The target is a response regulatory domain-containing protein from Cyanobacteriota, with this sequence: MRKILVIEDESLIRDNLLELLEIEGFDAIGADNGQAGVEIAKEFHPDVILCDVMMPKLDGYGVLEALRQEPSTADTKFVFLTASADQINLMKIRGLGIDHILKPFNVDKFLTLLEHQNS

The starting design is a 76-residue minibinder: MSEEEEQEEQNERDEREFLEFLEAQAPFLFRVLKFIRRLLGNGGLTEEEAEEEARARIAELNRRMLARFRARLAAR

Predicted structure:
């Protein structure tokens, strides 16, 4: 029904969001890096993009910029997912007029345990 | 203290920390769903019904995650 793209390099957060959104009846797809996210957005035509701010290589600001340069995605609703508040970073997001949602704290210590292919 | 006792104590600490993560994750997931539904609609639900359903879904997801985590601890 509604299409959502999740661009998040942290697999635990990305997979939990996708599972939740699918349970809620959304058509959700994930990208594990910014460049893949840009490419998927052009083909998937999401109604909403949830995008991590801090990613290696192409970060969330770069993703936003790339999507706004393309007519087919220039008006797509975009929401940043951000880690615990760096005031400079939050001021920048607010200045862009983009909504944001604060992510939970560091999940790295659980990744090995959950990723041992138990799913 | 035996190795088995040390592993049991580590498992208990790891589970406690994971429960803290699940408590922190729930408000995040709720904010995401609330935001998405504000933009895209509630699918015929009232706002109160949508919030109640979201809380139930998040609780269910967290129960699944906790069960998976406990299974991994037991296998260690």
């Amino acid at each position: 029904m509604r299409k959502i793209l999740v661009i998040e390099d942290e697999s635990l957060i990305r997979d939990n969001l996708l599972e939740l959104l699918e349970i809620e009846g959304f058509d959700a797809i994930g990208a594990d890096n910014g460049q893949a996210g840009v490419e998927i957005a052009k083909e998937f035509h999401p109604d909403v993009i949830l995008c991590d701010v801090m990613m290696p290589k192409l970060d969330g600001y770069g993703v936003l910029e790339a999507l706004r340069q393309e007519p087919s995605t220039a008006d797509t609703k975009f929401v940043f997912l951000t880690a615990s508040a760096d005031q400079i970073n939050l001021m920048k997001i607010r200045g862009l007029g983009i909504d944001h949602i604060l992510k939970p704290f560091n999940v790295d210590k659980f990744l090995t345990l959950l990723e041992h292919q138990n799913s | 203290m035996s190795e088995e006792e040390e592993q049991e104590e580590q498992n208990e600490r790891d589970e406690r920390e994971f429960l803290e993560f699940l408590e922190a994750q729930a408000p995040f997931l709720f904010r995401v769903l609330k935001f998405i539904r504000r933009l895209l609609g509630n699918g015929g639900l009232t706002e109160e019904e949508a919030e109640e359903e979201a809380r139930a879904r998040i609780a269910e997801l967290n129960r699944r995650m906790l069960a998976r985590f406990r299974a991994r601890l037991a296998a260690r």

The site is a largely hydrophobic surface formed by target helices and strands, including L17, L20, V48, I101 and F110, with acidic E19, E24 and D99 alongside. Binder helix 1 runs across it, presenting F18, F21, F28, L29, V32, L33, F35, I36, L39 and L40. Binder helix 2 meets target N16, E19, I23 and E24, then continues toward target L113. The structures and binding effects described here are computed estimates, presumably reasonable, and none has been measured.

Each trial is compared with the baseline, the best design up to that point. Mutations always refer to the binder.

Trial 1 applies Q10->E and V32->I to the starting design, and the pair is predicted to be binding-neutral. Position 10, early in helix 1, has no stable contact with either side chain. I32 keeps valine's contacts with target L17 and I101 and also reaches L50. There seems to be room for the extra methyl group, but no net benefit appears, and neither mutation is kept.

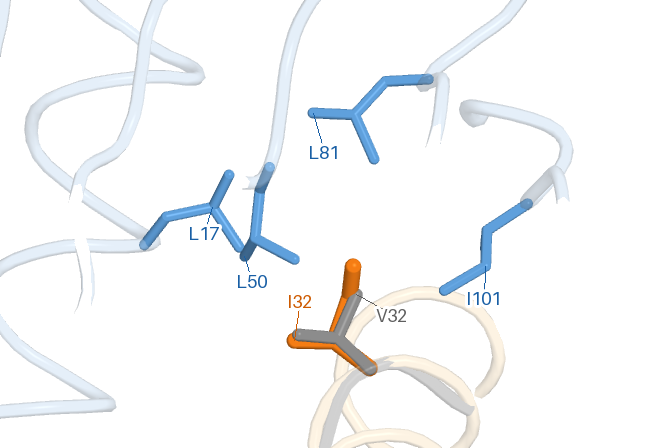
V32->I beside target L17, L50, L81 and I101, with the old side chain in gray, the new one in orange and target residues in blue. These views use one predicted model apiece and draw its polar contacts as dashes; the discussion ignores those that don't recur across predictions.

If E17->D and F18->S go ahead in trial 2, the baseline is expected to remain the better binder. On helix 1, E17 forms a salt bridge with target K109 and rests against F110, while binder F18 covers target F110 and L114. Both shorter replacements only graze the target. Losing the aromatic packing, the charge pair or both probably accounts for the decline.

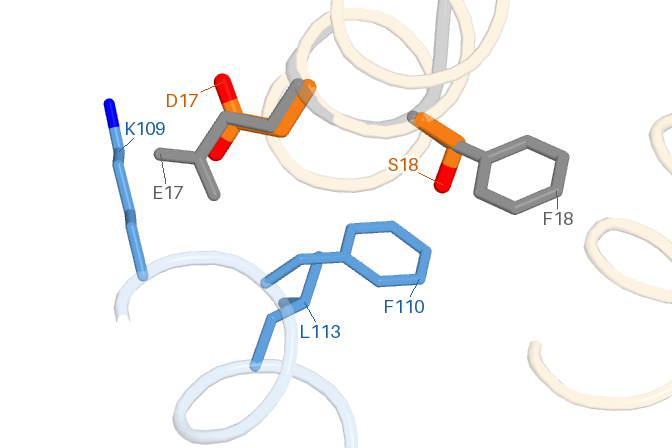
E17->D and F18->S near target K109, F110 and L113, with the old binder overlaid on the new pose.

Trial 3 sets L33->E and I36->M against the baseline, and the computed outcome is strongly negative for binding. L33 lies against target L20 and E24. Glutamate there gives up the leucine contact and brings a negative charge close to target E24, a plausible source of repulsion. M36 still meets target I4 and F26 but loses V48. This trial alone cannot divide the cost between the two mutations.

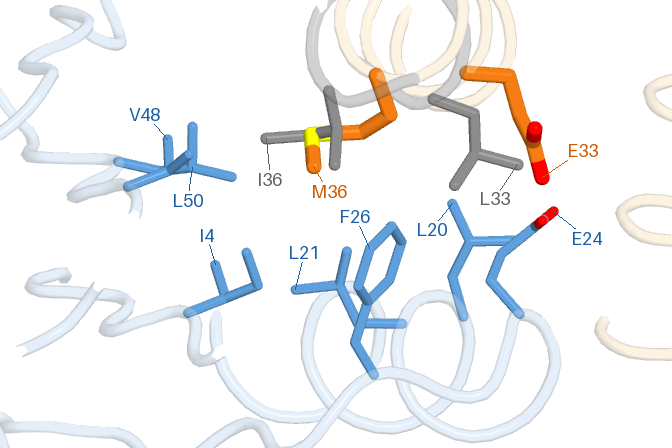
L33->E and I36->M among target I4, L20, E24, F26 and V48.

In trial 4, A24->E applied to the baseline is binding-neutral in the prediction. This helix 1 alanine only brushes target P104, and glutamate likewise skims target P104 and F105. The position appears peripheral enough to accept a charge, and the baseline stays.

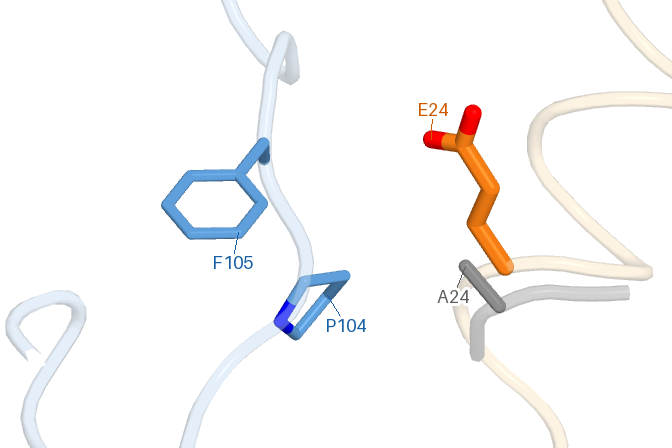
A24->E beside target P104 and F105.

With I36->W and A54->Y in trial 5, the baseline is predicted to be the better binder by far. W36 touches the same target residues as isoleucine, I4, F26 and V48. On helix 2, A54 has a faint contact with target E24, and Y54 has no lasting one. Elsewhere, binder L40, R57 and M65 lose their packing against target V48, I23 and N16, respectively. One or both large rings may disturb how the helices sit.

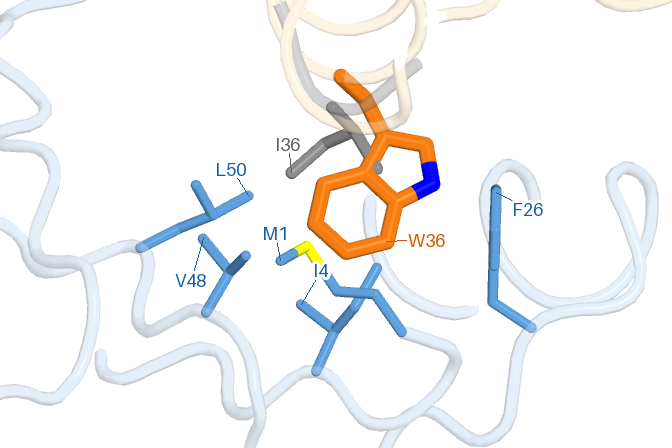
I36->W among target M1, I4, F26, V48 and L50.

Trial 6 compares L33->K alone with the baseline, and the computed result is strongly negative for binding. The variant cannot be placed reliably on the target, so there are no new contacts to interpret. Lysine might seem a good partner for target E24, but the leucine it replaces also covers target L20. Together with the glutamate variant, this suggests that position 33 needs hydrophobic packing more than either charge.

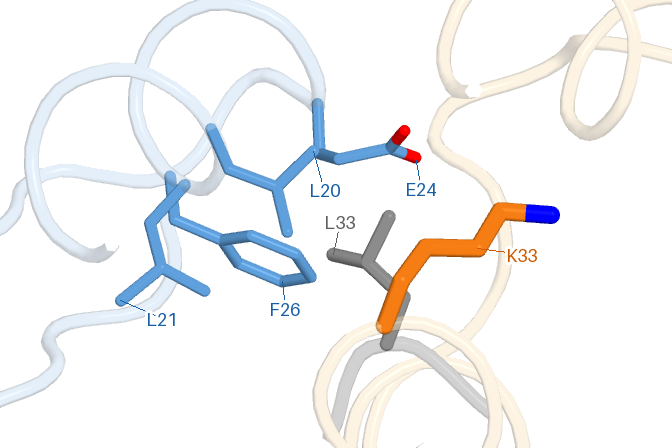
L33->K with target L20, L21, E24 and F26.

Applied together in trial 7, F28->L and R64->E heavily disfavor predicted binding. In the baseline, F28 on helix 1 nestles among target I13, L17 and the stretch from I101 to P104, while R64 on helix 2 pairs with target E19. The variant's binding geometry is uncertain. Leucine could underfill the pocket and glutamate could repel target E19, but neither explanation is tested separately.

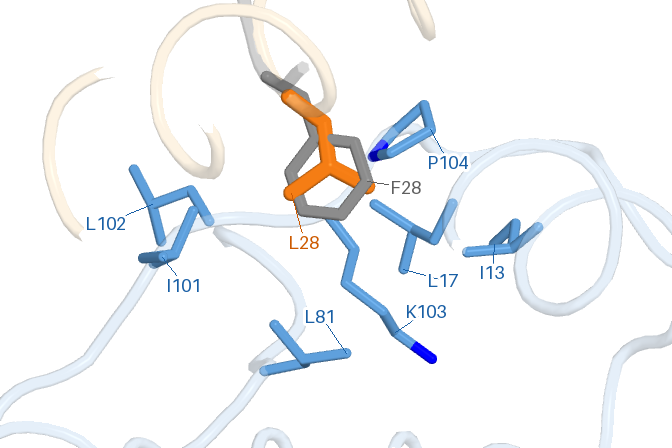
F28->L with target I13, L17, L81 and I101 through P104.

If trial 8's R13->E goes ahead, the baseline is expected to be matched as a binder. Neither side chain at this early helix 1 position engages the target consistently, which probably explains why even a charge reversal matters little. R13 stays.

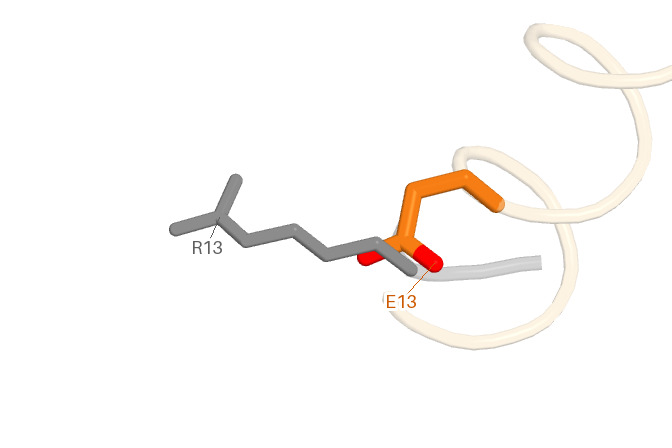
R13->E, with no target residue near enough to be drawn.

Trial 9 weighs M65->Q against the baseline, and the computed outcome is positive for binding. Methionine on helix 2 rests against the polar side chain of target N16. Glutamine has similar reach and forms a hydrogen bond with it. That better chemical match plausibly outweighs the loss of contact between binder F69 and target L114. Q65 enters the baseline.

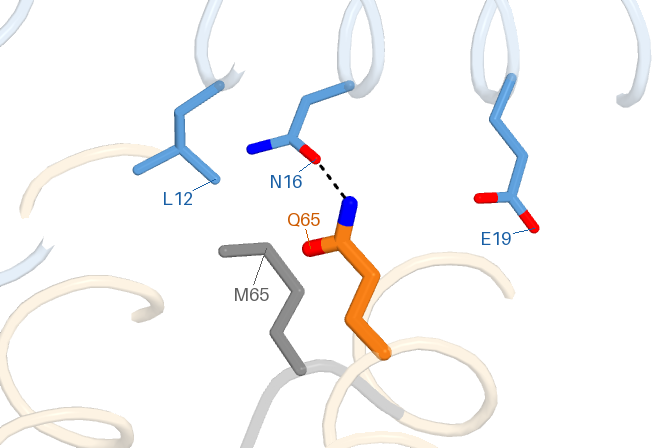
M65->Q beside target L12, N16 and E19.

In trial 10, E53->R applied to this new baseline is modelled as binding-neutral. E53 on helix 2 sits close to the like charge of target E24, and arginine turns that into a salt bridge. Helix 1 gains some contacts too, but binder R57, E60 and L61 lose packing against target E24, I23 and L20, respectively. The gains and losses may cancel, and the baseline is unchanged.

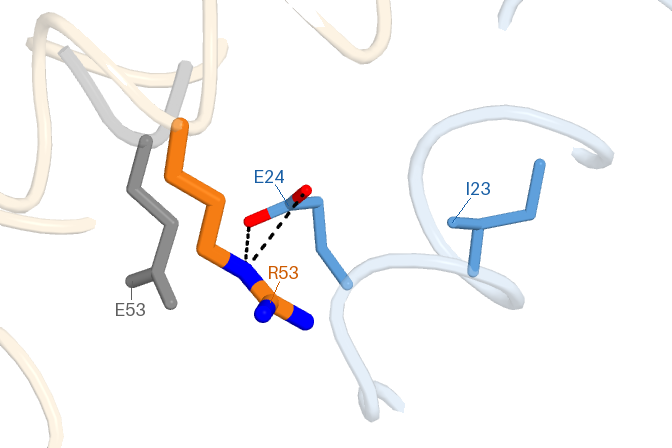
E53->R beside target I23 and E24.

If R37->M and E53->R go ahead together in trial 11, the baseline is predicted to be outperformed as a binder. R37 on helix 1 gives up its salt bridge to target E24, which methionine hardly reaches. R53 both pairs with that glutamate and packs against it. Since E53->R alone is neutral, R37->M makes the difference in this setting, perhaps by easing the crowding of binder arginines 37, 53 and 57 around one acid. Its effect without R53 is unknown. Both mutations carry forward.

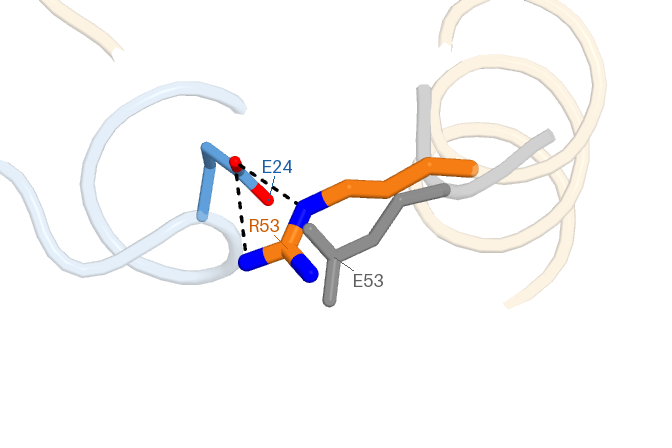
E53->R beside target E24.

Trial 12 compares R31->A and R72->F with that baseline, and the computed outcome is flat for binding. R31 on helix 1 donates a hydrogen bond to the backbone of target L102, whereas alanine merely brushes target I101. Near the end of helix 2, R72 has no steady partner in this baseline, and F72 lies against target H116 and Q117. The effects may offset each other, or both may be small. Neither mutation is kept.

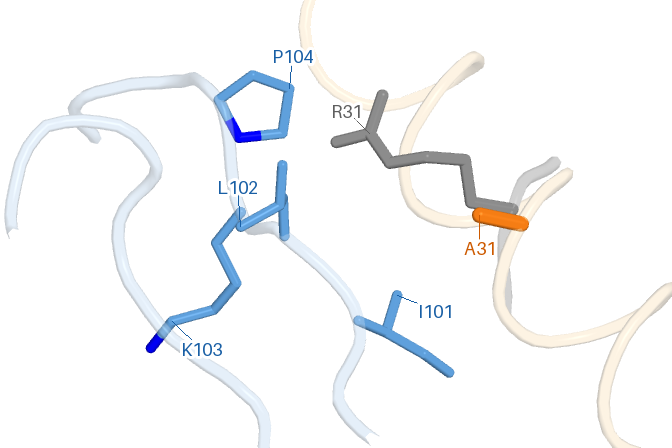
R31->A near target I101, L102, K103 and P104.

Applied to the baseline in trial 13, E17->R and L33->T disfavor predicted binding. E17, now only lightly touching target F110 and L113, becomes an arginine that hydrogen-bonds to the backbone of target K109. T33 loses leucine's packing against target L20 and E24, retaining just a trace of the former. The small, polar threonine is the likelier cause given the other position 33 variants, although it is not isolated here.

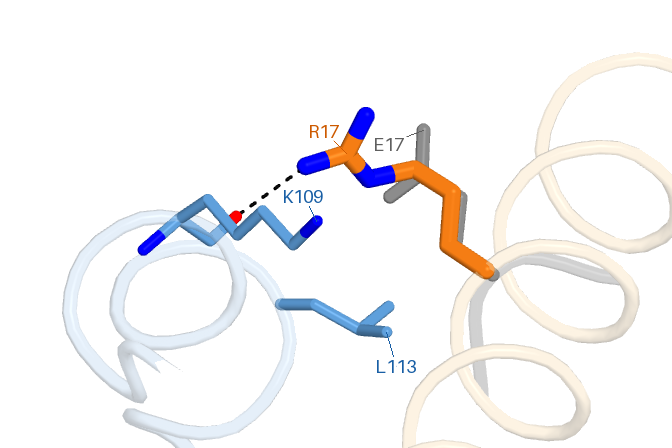
E17->R near target K109 and L113.

With E17->Y and R31->Q in trial 14, the variant is expected to match the baseline as a binder. Y17 leans against target K109, while Q31 loses the hydrogen bond to target L102 and only skims I101. Again that bond disappears without a net penalty, though the accompanying mutation could be compensating. The baseline stands.

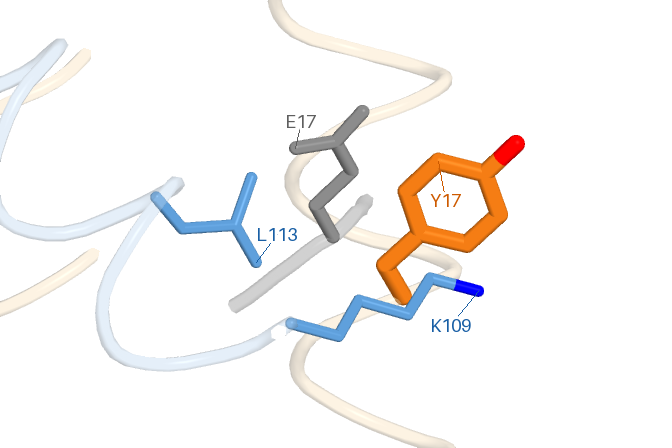
E17->Y near target K109 and L113.

Trial 15 sets D14->Y and L29->I against the baseline, with a computed outcome that is strongly negative for binding. Both lie on helix 1. D14 rests against target L113, whereas Y14 makes only glancing contact with target F110. I29 keeps leucine's contact with target L20 and adds L17, but the binder shifts and its R53 stops packing against target E24. Either the bulky tyrosine or isoleucine's branching near the backbone could unseat the helix; the contacts do not say which.

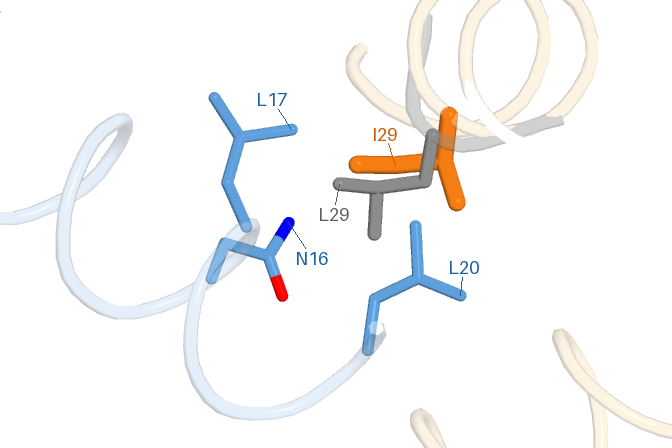
L29->I beside target N16, L17 and L20.

In trial 16, F35->M and R57->A applied to the baseline favor predicted binding. M35 on helix 1 keeps phenylalanine's contacts with target V79, D99 and I101. On helix 2, A57 gives up arginine's contact with target I23 and salt bridge to target E24, and simply rests against that glutamate. Binder R38 gains a salt bridge to target D99. Flexible methionine may fit its patch better, or removing another arginine may relieve crowding near target E24. The gain belongs to the pair, and both carry forward.

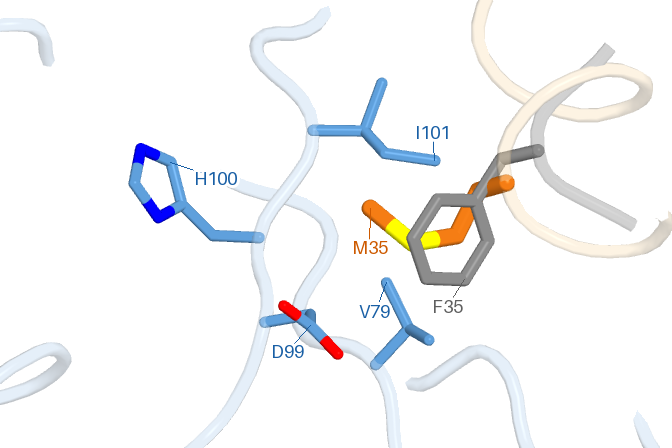
F35->M beside target V79, D99, H100 and I101.

If I36->M goes ahead alone in trial 17, the baseline is predicted to be matched as a binder. Isoleucine here contacts target I4 and F26; methionine keeps F26 and trades I4 for V48 and L50. This hydrophobic patch appears to accept a flexible chain of similar size. That points to L33->E as the main liability in trial 3, although the baseline has since changed. I36 stays.

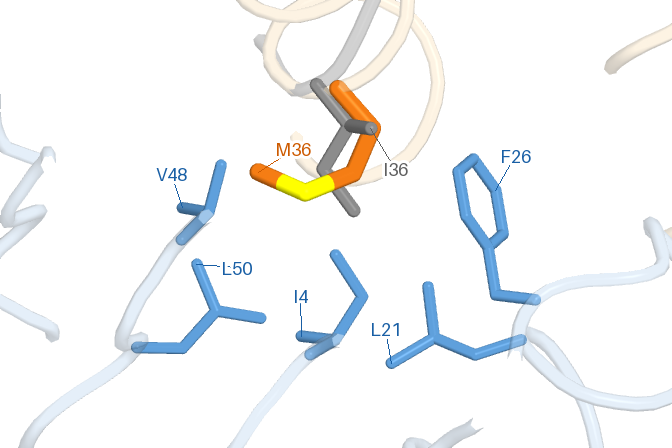
I36->M among target I4, L21, F26, V48 and L50.

Trial 18 compares F21->Y and R31->E with the baseline, and the computed outcome is flat for binding. Y21 on helix 1 preserves the ring's packing against target L12 and F110 and adds a hydrogen bond to target N16. E31 cannot donate arginine's hydrogen bond to target L102 and scarcely reaches I101. One polar contact may make up for the other, and neither mutation is kept.

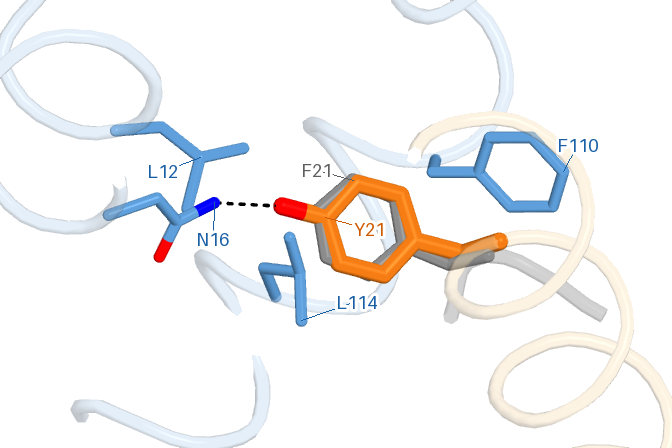
F21->Y among target L12, N16, F110 and L114.

The best design overall is the baseline from trial 16, carrying F35->M, R37->M, E53->R, R57->A and M65->Q. It is predicted to bind far better than the start, and its interface is modelled with confidence.

Its sequence is: MSEEEEQEEQNERDEREFLEFLEAQAPFLFRVLKMIMRLLGNGGLTEEEAEERARAAIAELNRRQLARFRARLAAR

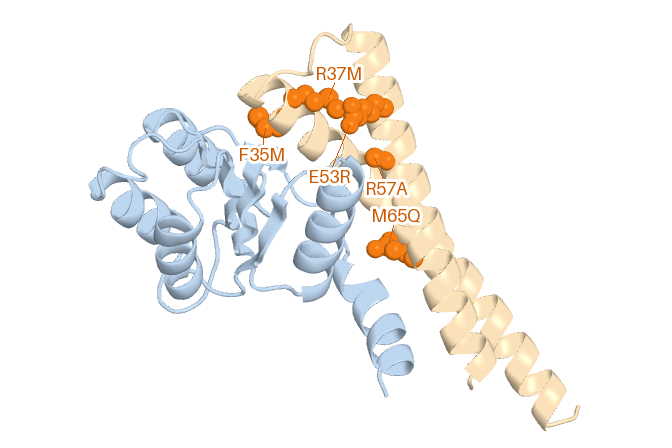
The whole final complex, with the target in pale blue, the binder in pale orange and side chains that differ from the start as orange spheres.

For this target, the predictions favor a closely fitted hydrophobic face on helix 1. It has aromatics at 18, 21 and 28, with F28 settled between target I13, L17 and the I101 to P104 stretch, and leucines at 29 and 33 over target L20. Medium-sized nonpolar side chains suit 32, 35 and 36, and the unvaried L39 and L40 cover target V48. The evidence is firmest for L33, since every variant that replaces it fares worse. Support for F18, F28 and L29 comes from paired mutations.

On helix 2, the predictions favor polar partners for polar target residues: Q65 for target N16, R64 and the unvaried R68 for target E19, and R53 for target E24, with uncharged side chains at 37 and 57. An added salt bridge or hydrogen bond does not by itself ensure a predicted gain. Binder positions 10, 13, 24 and 31 appear tolerant of the changes tried. The predictions argue against charged or small polar residues at 33 and, less certainly, against shrinking 18 or 28, isoleucine at 29, an acid at 64, and large aromatic rings at 14, 36 or 54.